# Nanobody design against a Roadblock/LAMTOR2 domain protein

The site on this Roadblock/LAMTOR2 domain-containing protein from Micromonosporaceae posed a mixed chemical problem. A strand offered backbone hydrogen bonds, while the helix beside it presented a tryptophan among acidic and small residues, so a binder had to combine polar pairing with hydrophobic packing.

Target sequence: MASTTGPQFRIESVCDAVKSVAADGDAPTLVTLTATGATVTGRADVWPGGAPAADAIGATLAGMARLIARHPAMFDPTVAGYGVILPAERVAFAADRTGTTHHIQLPGVPTEPLRPDRWSAICDGLTAMINAAR

Starting nanobody, numbered sequentially along the chain: QVQLVESGGGLVQAGGTLKLSCAASGSISSMDMMAWYRQAPGKQRELVASITEDGDTYYADSVKGRFTISKDNAENTLYLRMNSLKPEDTAVYYCKAFRIFEGASKSYWGQGTQVTVSS

Predicted starting complex, target first:
């Protein structure tokens, strides 16, 4: 039975983005995911006021979700997910349209491990973004 | 799957005390984090307090010193004791549990309980 759900991304696209981003430094990086790949939307200049500190990433993503919800005509229907890559914490996250948040452990030792409350807030923010992008 | 049911909300005078409970249908000892959130009319849902598996707690500045989060793993219940309540604490309060699996994360939310603080 063929699925009638919207576009889905492949986890390999997240892995590819991780390799590129991790080579360029430790800044948090937002990605937009489609069925064909990942687009890095920028590093510092995408985030309001520059790249957020680790404890503010989730709140910043929730704010982006509210902007998407207020401006639905700007939504690109090919978007299958949103993700964030955290090289310093050695982890990447991606939320899909089913409500699942995936994560990938990057190799190496994190400069500062991500606490579960920050992890949860990031997952919530990404989920809010993709839910708003209907 | 884990289901969460909040109770203990209600109407209380300013300066009063309430204790919220969140009963889980499964073991809470395996959760990486549990938390209380609230959403006041016309406002965004905000984190009130959280507790990690190993007992570390966090409180929003607006409730620090007045609210206490705790859990009872044997009873699979999360608590929020709210002292010195203010009208600004009026909101629907939500229980959240969060678990990290290999490769994925999962959030569980309750349906909420209303807290109303009259002046």
């Amino acid at each position: 039975m063929a699925s009638t759900t919207g576009p889905q991304f492949r986890i390999e696209s997240v892995c590819d983005a991780v390799k590129s981003v991790a080579a360029d430094g430790d800044a948090p990086t937002l990605v937009t995911l489609t069925a064909t790949g990942a687009t890095v939307t920028g590093r510092a200049d995408v985030w309001p006021g520059g790249a957020p500190a680790a404890d503010a990433i989730g709140a910043t993503l929730a704010g982006m979700a509210r902007l998407i919800a207020r401006h639905p005509a700007m939504f690109d229907p090919t978007v299958a997910g949103y993700g964030v890559i955290l090289p310093a914490e050695r982890v990447a996250f991606a939320a899909d349209r089913t409500g699942t948040t995936h994560h990938i452990q990057l190799p190496g030792v994190p400069t500062e491990p991500l606490r579960p409350d920050r992890w949860s807030a990031i997952c919530d923010g990404l989920t809010a973004m993709i839910n708003a992008a209907r | 799957q884990v289901q969460l049911v909040e109770s203990g909300g209600g109407l209380v005078q300013a300066g009063g005390t309430l204790k919220l409970s969140c009963a889980a249908s499964g073991s809470i000892s395996s959760m990486d984090m549990m938390a209380w959130y609230r959403q006041a009319p016309g406002k965004q849902r905000e984190l009130v307090a959280s507790i990690t598996e190993d007992g570390d707690t966090y409180y929003a500045d607006s409730v620090k010193g007045r609210f206490t989060i705790s859990k009872d793993n044997a009873e699979n219940t999360l608590y929020l004791r709210m002292n010195s309540l203010k009208p600004e604490d009026t909101a629907v309060y939500y229980c959240k549990a969060f678990r990290i699996f290999e490769g994925a994360s999962k959030s569980y939310w309750g349906q909420g309980t209303q807290v109303t603080v009259s002046s």

At the start, the binder's CDR3 ran along target strand residues T101 and H103 and met the target helix at W119, S120, C123 and D124. CDR1 rested against target P116 and D117. All structures and outcomes here were computed predictions, plausible but untested by experiment.

1. G103→N added a side chain to a CDR3 glycine whose backbone hydrogen-bonded to target H103. Predicted affinity decreased sharply, and the starting design was kept. The variant could not be placed reliably on the target, leaving no contacts to explain the loss.

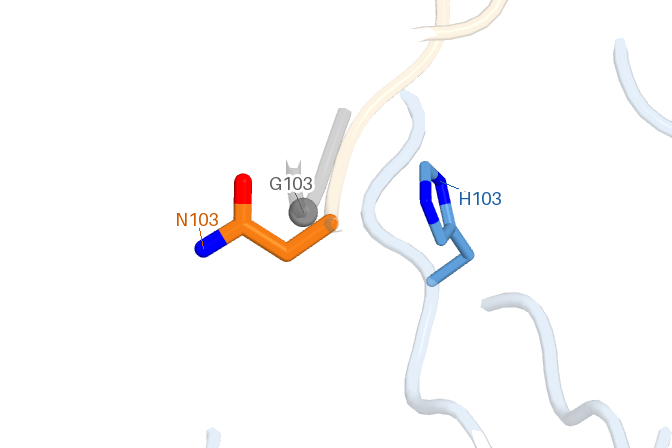
G103→N overlaid on the earlier pose beside target H103, with the old residue in gray, the new side chain in orange and the target in blue. In every panel, a dashed line is a polar contact in that particular model; the description keeps to bonds found in a majority of the models.

2. K96→L/I100→V changed two CDR3 residues: the lysine had a hydrogen bond to target S120 and a salt bridge to target D124, and the isoleucine lay against target W119. The pair brought a large decrease in predicted affinity and was dropped. No dependable pose emerged. Leucine cannot make lysine's polar bonds and valine offers less packing surface, so either could have been responsible.

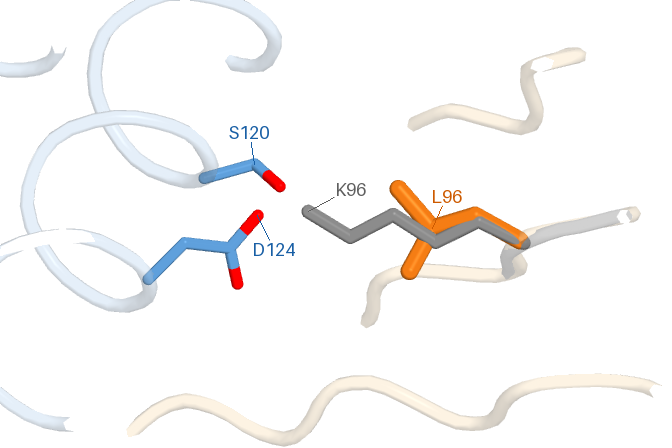
K96→L overlaid on the earlier pose, with target S120 and D124.

3. D56→R/G103→N reversed the charge of a CDR2 residue with no consistent target contact and again replaced the glycine paired with target H103. Predicted affinity increased, making this the best design so far. Binder N103 kept the backbone pairing, binder E102 gained a backbone hydrogen bond to target H103, and framework Q44 gained a hydrogen bond to target R66. Comparison with trial 1 pointed to D56→R as the difference, but the arginine made no lasting contact, so its route of action was unclear.

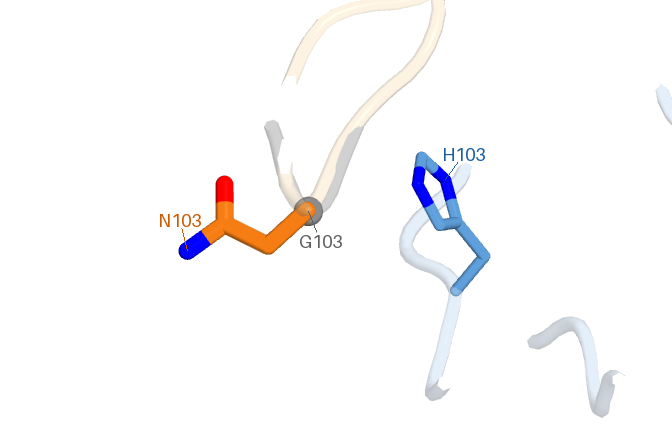
G103→N beside target H103.

4. K96→P replaced the CDR3 lysine that bonded to target S120 and D124. Predicted affinity decreased steeply, and the lysine stayed. The binding pose became uncertain. As in trial 2, losing the charged amine was a likely cause, and proline may also have distorted the base of the loop.

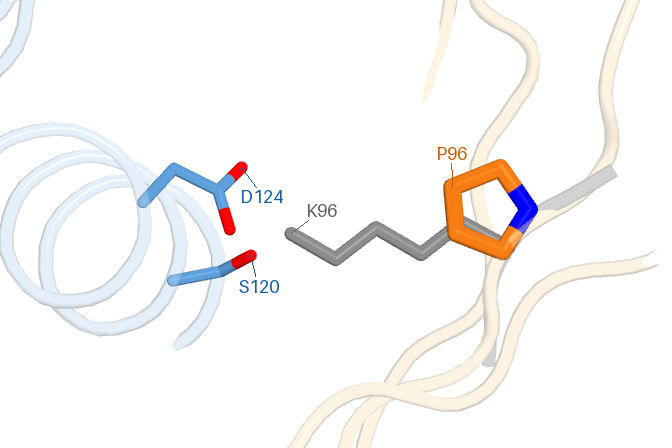
K96→P overlaid on the earlier pose, with target S120 and D124.

5. I100→F put an aromatic ring in place of the CDR3 isoleucine touching target W119. The result was a large decrease in predicted affinity, so isoleucine was retained. No reliable contacts could be assigned, but the ring may have been too bulky for the space beside the tryptophan.

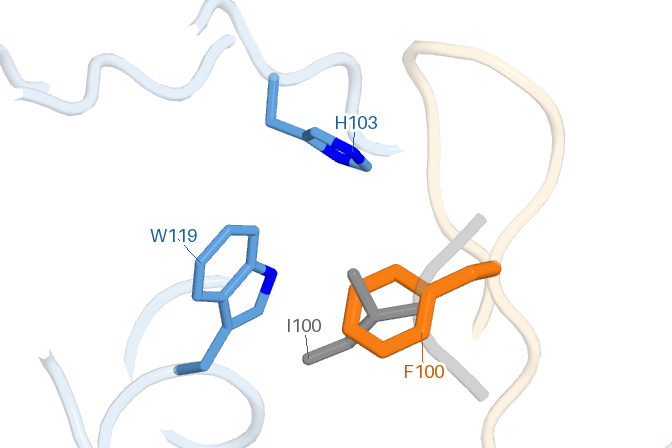
I100→F with target H103 and W119.

6. Y58→N shortened a CDR2 residue that had no regular contact with the target. Predicted affinity increased, and the substitution was carried forward. The asparagine only grazed target D117. A small amide may have suited this charged edge better than a large ring, although so light a contact explained little.

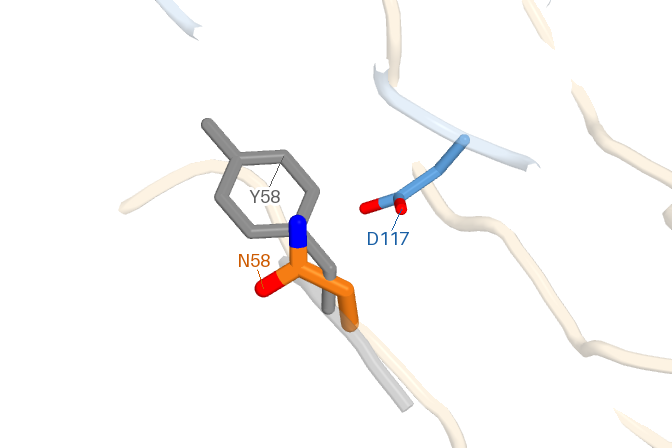
Y58→N with target D117.

7. R56→Q/S105→Y replaced the CDR2 arginine, by then near the like charge of target R115, and a CDR3 serine that paired with the backbone of target T101 and hydrogen-bonded to target W119. Predicted affinity decreased greatly, and neither substitution was kept. The variant had no well-defined pose. Tyrosine may have crowded the space between strand and helix, but loss of the arginine could also have mattered.

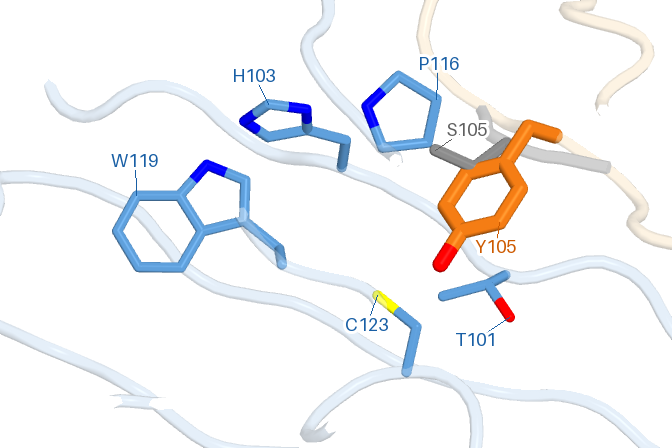
S105→Y with target T101, H103, P116, W119 and C123.

8. D32→L made a CDR1 residue resting on target P116 hydrophobic. Predicted affinity decreased, and aspartate remained. Leucine reached both P116 and W119 on the target, but binder I100 lost its packing against target P116, and binder F101 lost its backbone hydrogen bond to target H103. Binder R56 also left the vicinity of target R115. The added packing seemed to come at the cost of shifting CDR3.

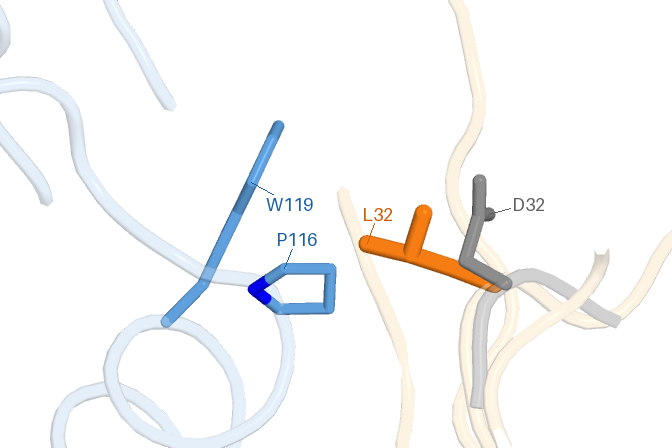
D32→L with target P116 and W119.

9. S105→G/K106→T altered the CDR3 serine bonded to target T101 and W119, along with a lysine that brushed target T100. A large decrease in predicted affinity followed, and the pair was discarded. The complex could not be modelled with confidence. Glycine removed a hydroxyl and probably loosened the paired backbone, though its effect was not separated from that of threonine.

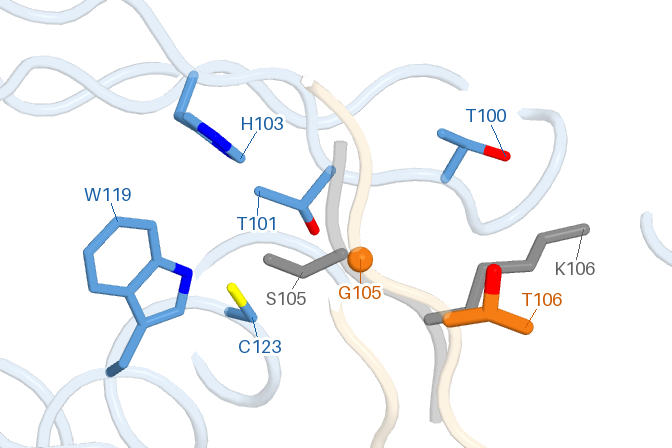
S105→G/K106→T overlaid on the earlier pose, with target T100, T101, H103, W119 and C123.

10. F101→L/S105→G combined the same serine replacement with a change to the CDR3 phenylalanine whose backbone bonded to target H103. Predicted affinity decreased sharply, leaving the best design so far unchanged. Again there was no trustworthy pose. Every variant lacking binder S105 had fared badly, which suggested a need for its small polar side chain, but each had also carried a second substitution.

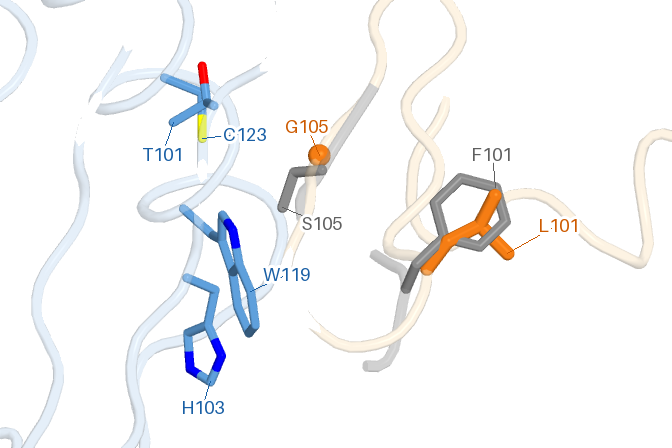
F101→L/S105→G with target T101, H103, W119 and C123.

11. D32→L/F98→L changed the CDR1 aspartate against target P116 and the CDR3 phenylalanine that covered target W119, S120 and C123. Predicted affinity decreased heavily, and both original residues stayed. The binder's placement was unresolved. Because D32→L alone had cost less, removing the aromatic ring probably added to the damage.

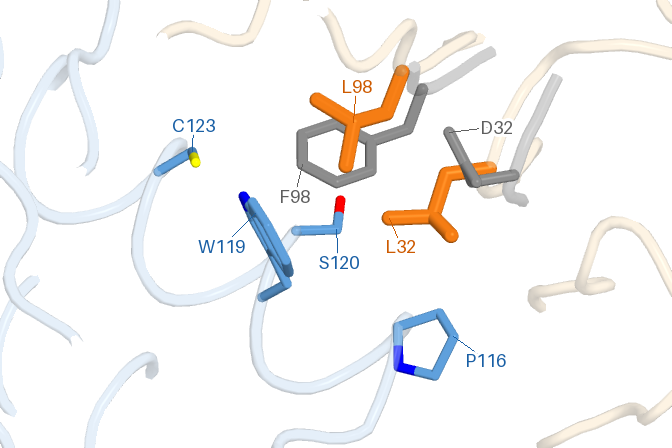
D32→L/F98→L with target P116, W119, S120 and C123.

12. M33→H/N103→L replaced the CDR1 methionine lying against target D117 and the CDR3 asparagine paired with target H103. There was a large decrease in predicted affinity, and the variant was set aside. Without a credible pose, the cause remained open. Histidine may have fitted less well than flexible methionine, or leucine may have disfavored a turn shape accessible to glycine and asparagine.

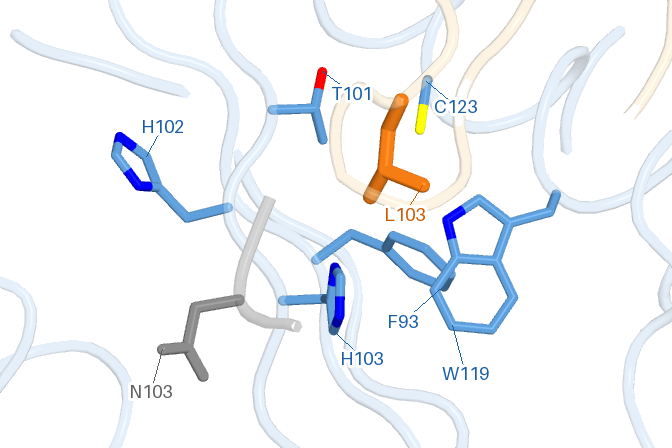
N103→L overlaid on the earlier pose, with target F93, T101, H102, H103, W119 and C123.

13. F98→M exchanged the CDR3 ring on target W119, S120 and C123 for a flexible hydrophobic chain. Predicted affinity decreased steeply, so phenylalanine was kept. No convincing arrangement of the complex was found. This single substitution suggested that hydrophobicity was not enough and that the ring's flat, rigid shape mattered.

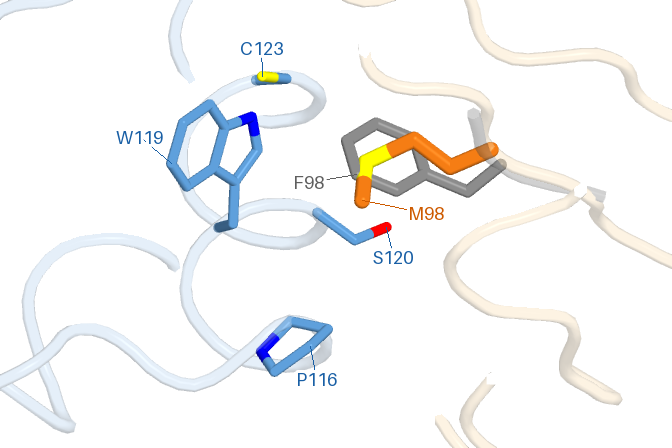
F98→M with target P116, W119, S120 and C123.

14. F98→S put a small polar residue at the same contact with the target helix. Predicted affinity again decreased greatly, and serine was rejected. The pose was undetermined. Serine would probably have left the patch around target W119 uncovered, consistent with the need for a ring inferred from leucine and methionine.

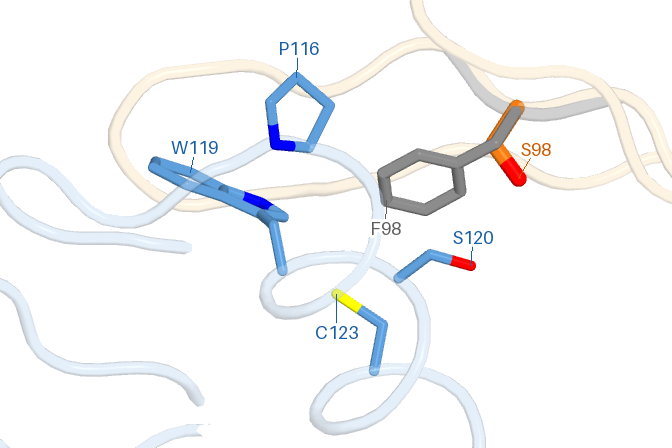
F98→S overlaid on the earlier pose, with target P116, W119, S120 and C123.

15. F101→T changed the CDR3 residue that met target H103 through its backbone. Predicted affinity decreased, and the substitution was not carried forward. Threonine preserved the hydrogen bond, so the contacts did not account for the loss. Phenylalanine may have helped to shape the loop.

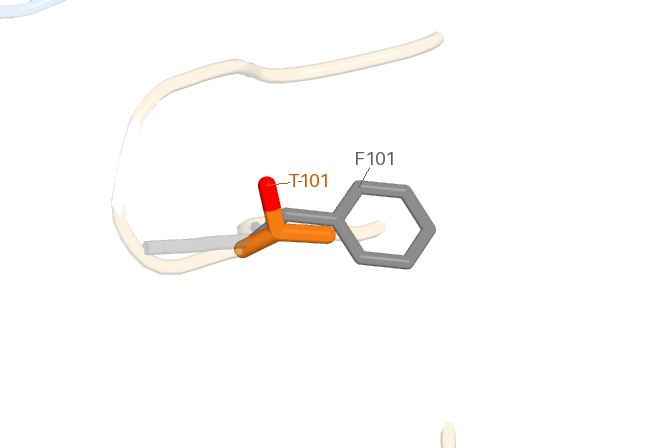
F101→T, with no target residue close enough to be drawn.

16. T52→D/A104→S replaced a CDR2 threonine without a stable target contact and a CDR3 alanine whose backbone bonded to target H103. Predicted affinity increased, and both substitutions were kept. Binder D52 formed a salt bridge with target R115, and binder N58 gained a hydrogen bond to target D117. Binder S104 made only light contact along target residues T100 to H103. Better charge pairing by CDR2 was a plausible reason, but neither substitution was tested alone.

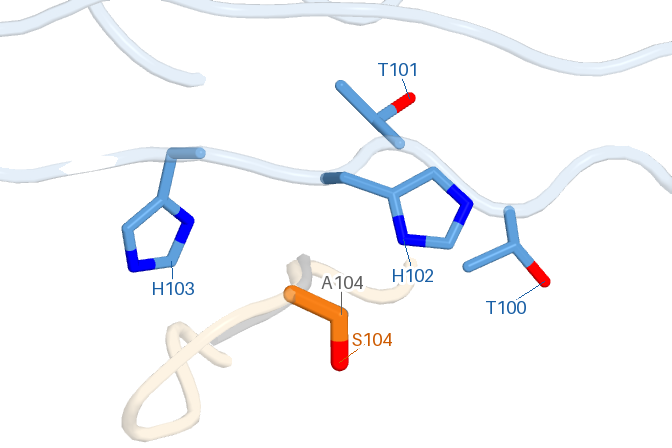
A104→S with target T100, T101, H102 and H103.

The best design overall came from trial 16 and carried T52→D/D56→R/Y58→N/G103→N/A104→S. Its predicted affinity had increased greatly over the start, and its interface was modelled with moderate confidence.

Final sequence: QVQLVESGGGLVQAGGTLKLSCAASGSISSMDMMAWYRQAPGKQRELVASIDEDGRTNYADSVKGRFTISKDNAENTLYLRMNSLKPEDTAVYYCKAFRIFENSSKSYWGQGTQVTVSS

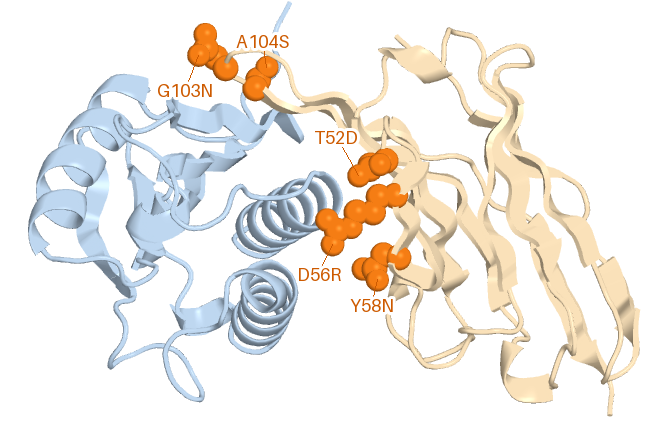
The whole final complex, with the target in pale blue, the binder in pale orange and side chains that differ from the start as orange spheres.

Taken together, the predictions favored a CDR3 that paired its backbone with target T101 and H103 while fitting closely against the helix. On the binder, this meant a positive K96 for target S120 and D124, an aromatic F98 over target W119, S120 and C123, and a branched aliphatic I100 beside the tryptophan. They also favored keeping binder F101 and probably the small hydroxyl side chain of binder S105.

Around that core, the predictions favored polar binder residues: D32 by target P116, an amide at position 58 facing target D117, and acidic D52 and D54, both of which bridged to target R115 in the final model. Binder N103 was favorable only in the company of R56, despite that arginine's eventual proximity to target R115. The binder changes to avoid were removing the charge at 96, losing the ring at 98 or 101, adding a ring at 100, placing leucine at 32 and, less certainly, replacing serine 105 with glycine or a bulky residue.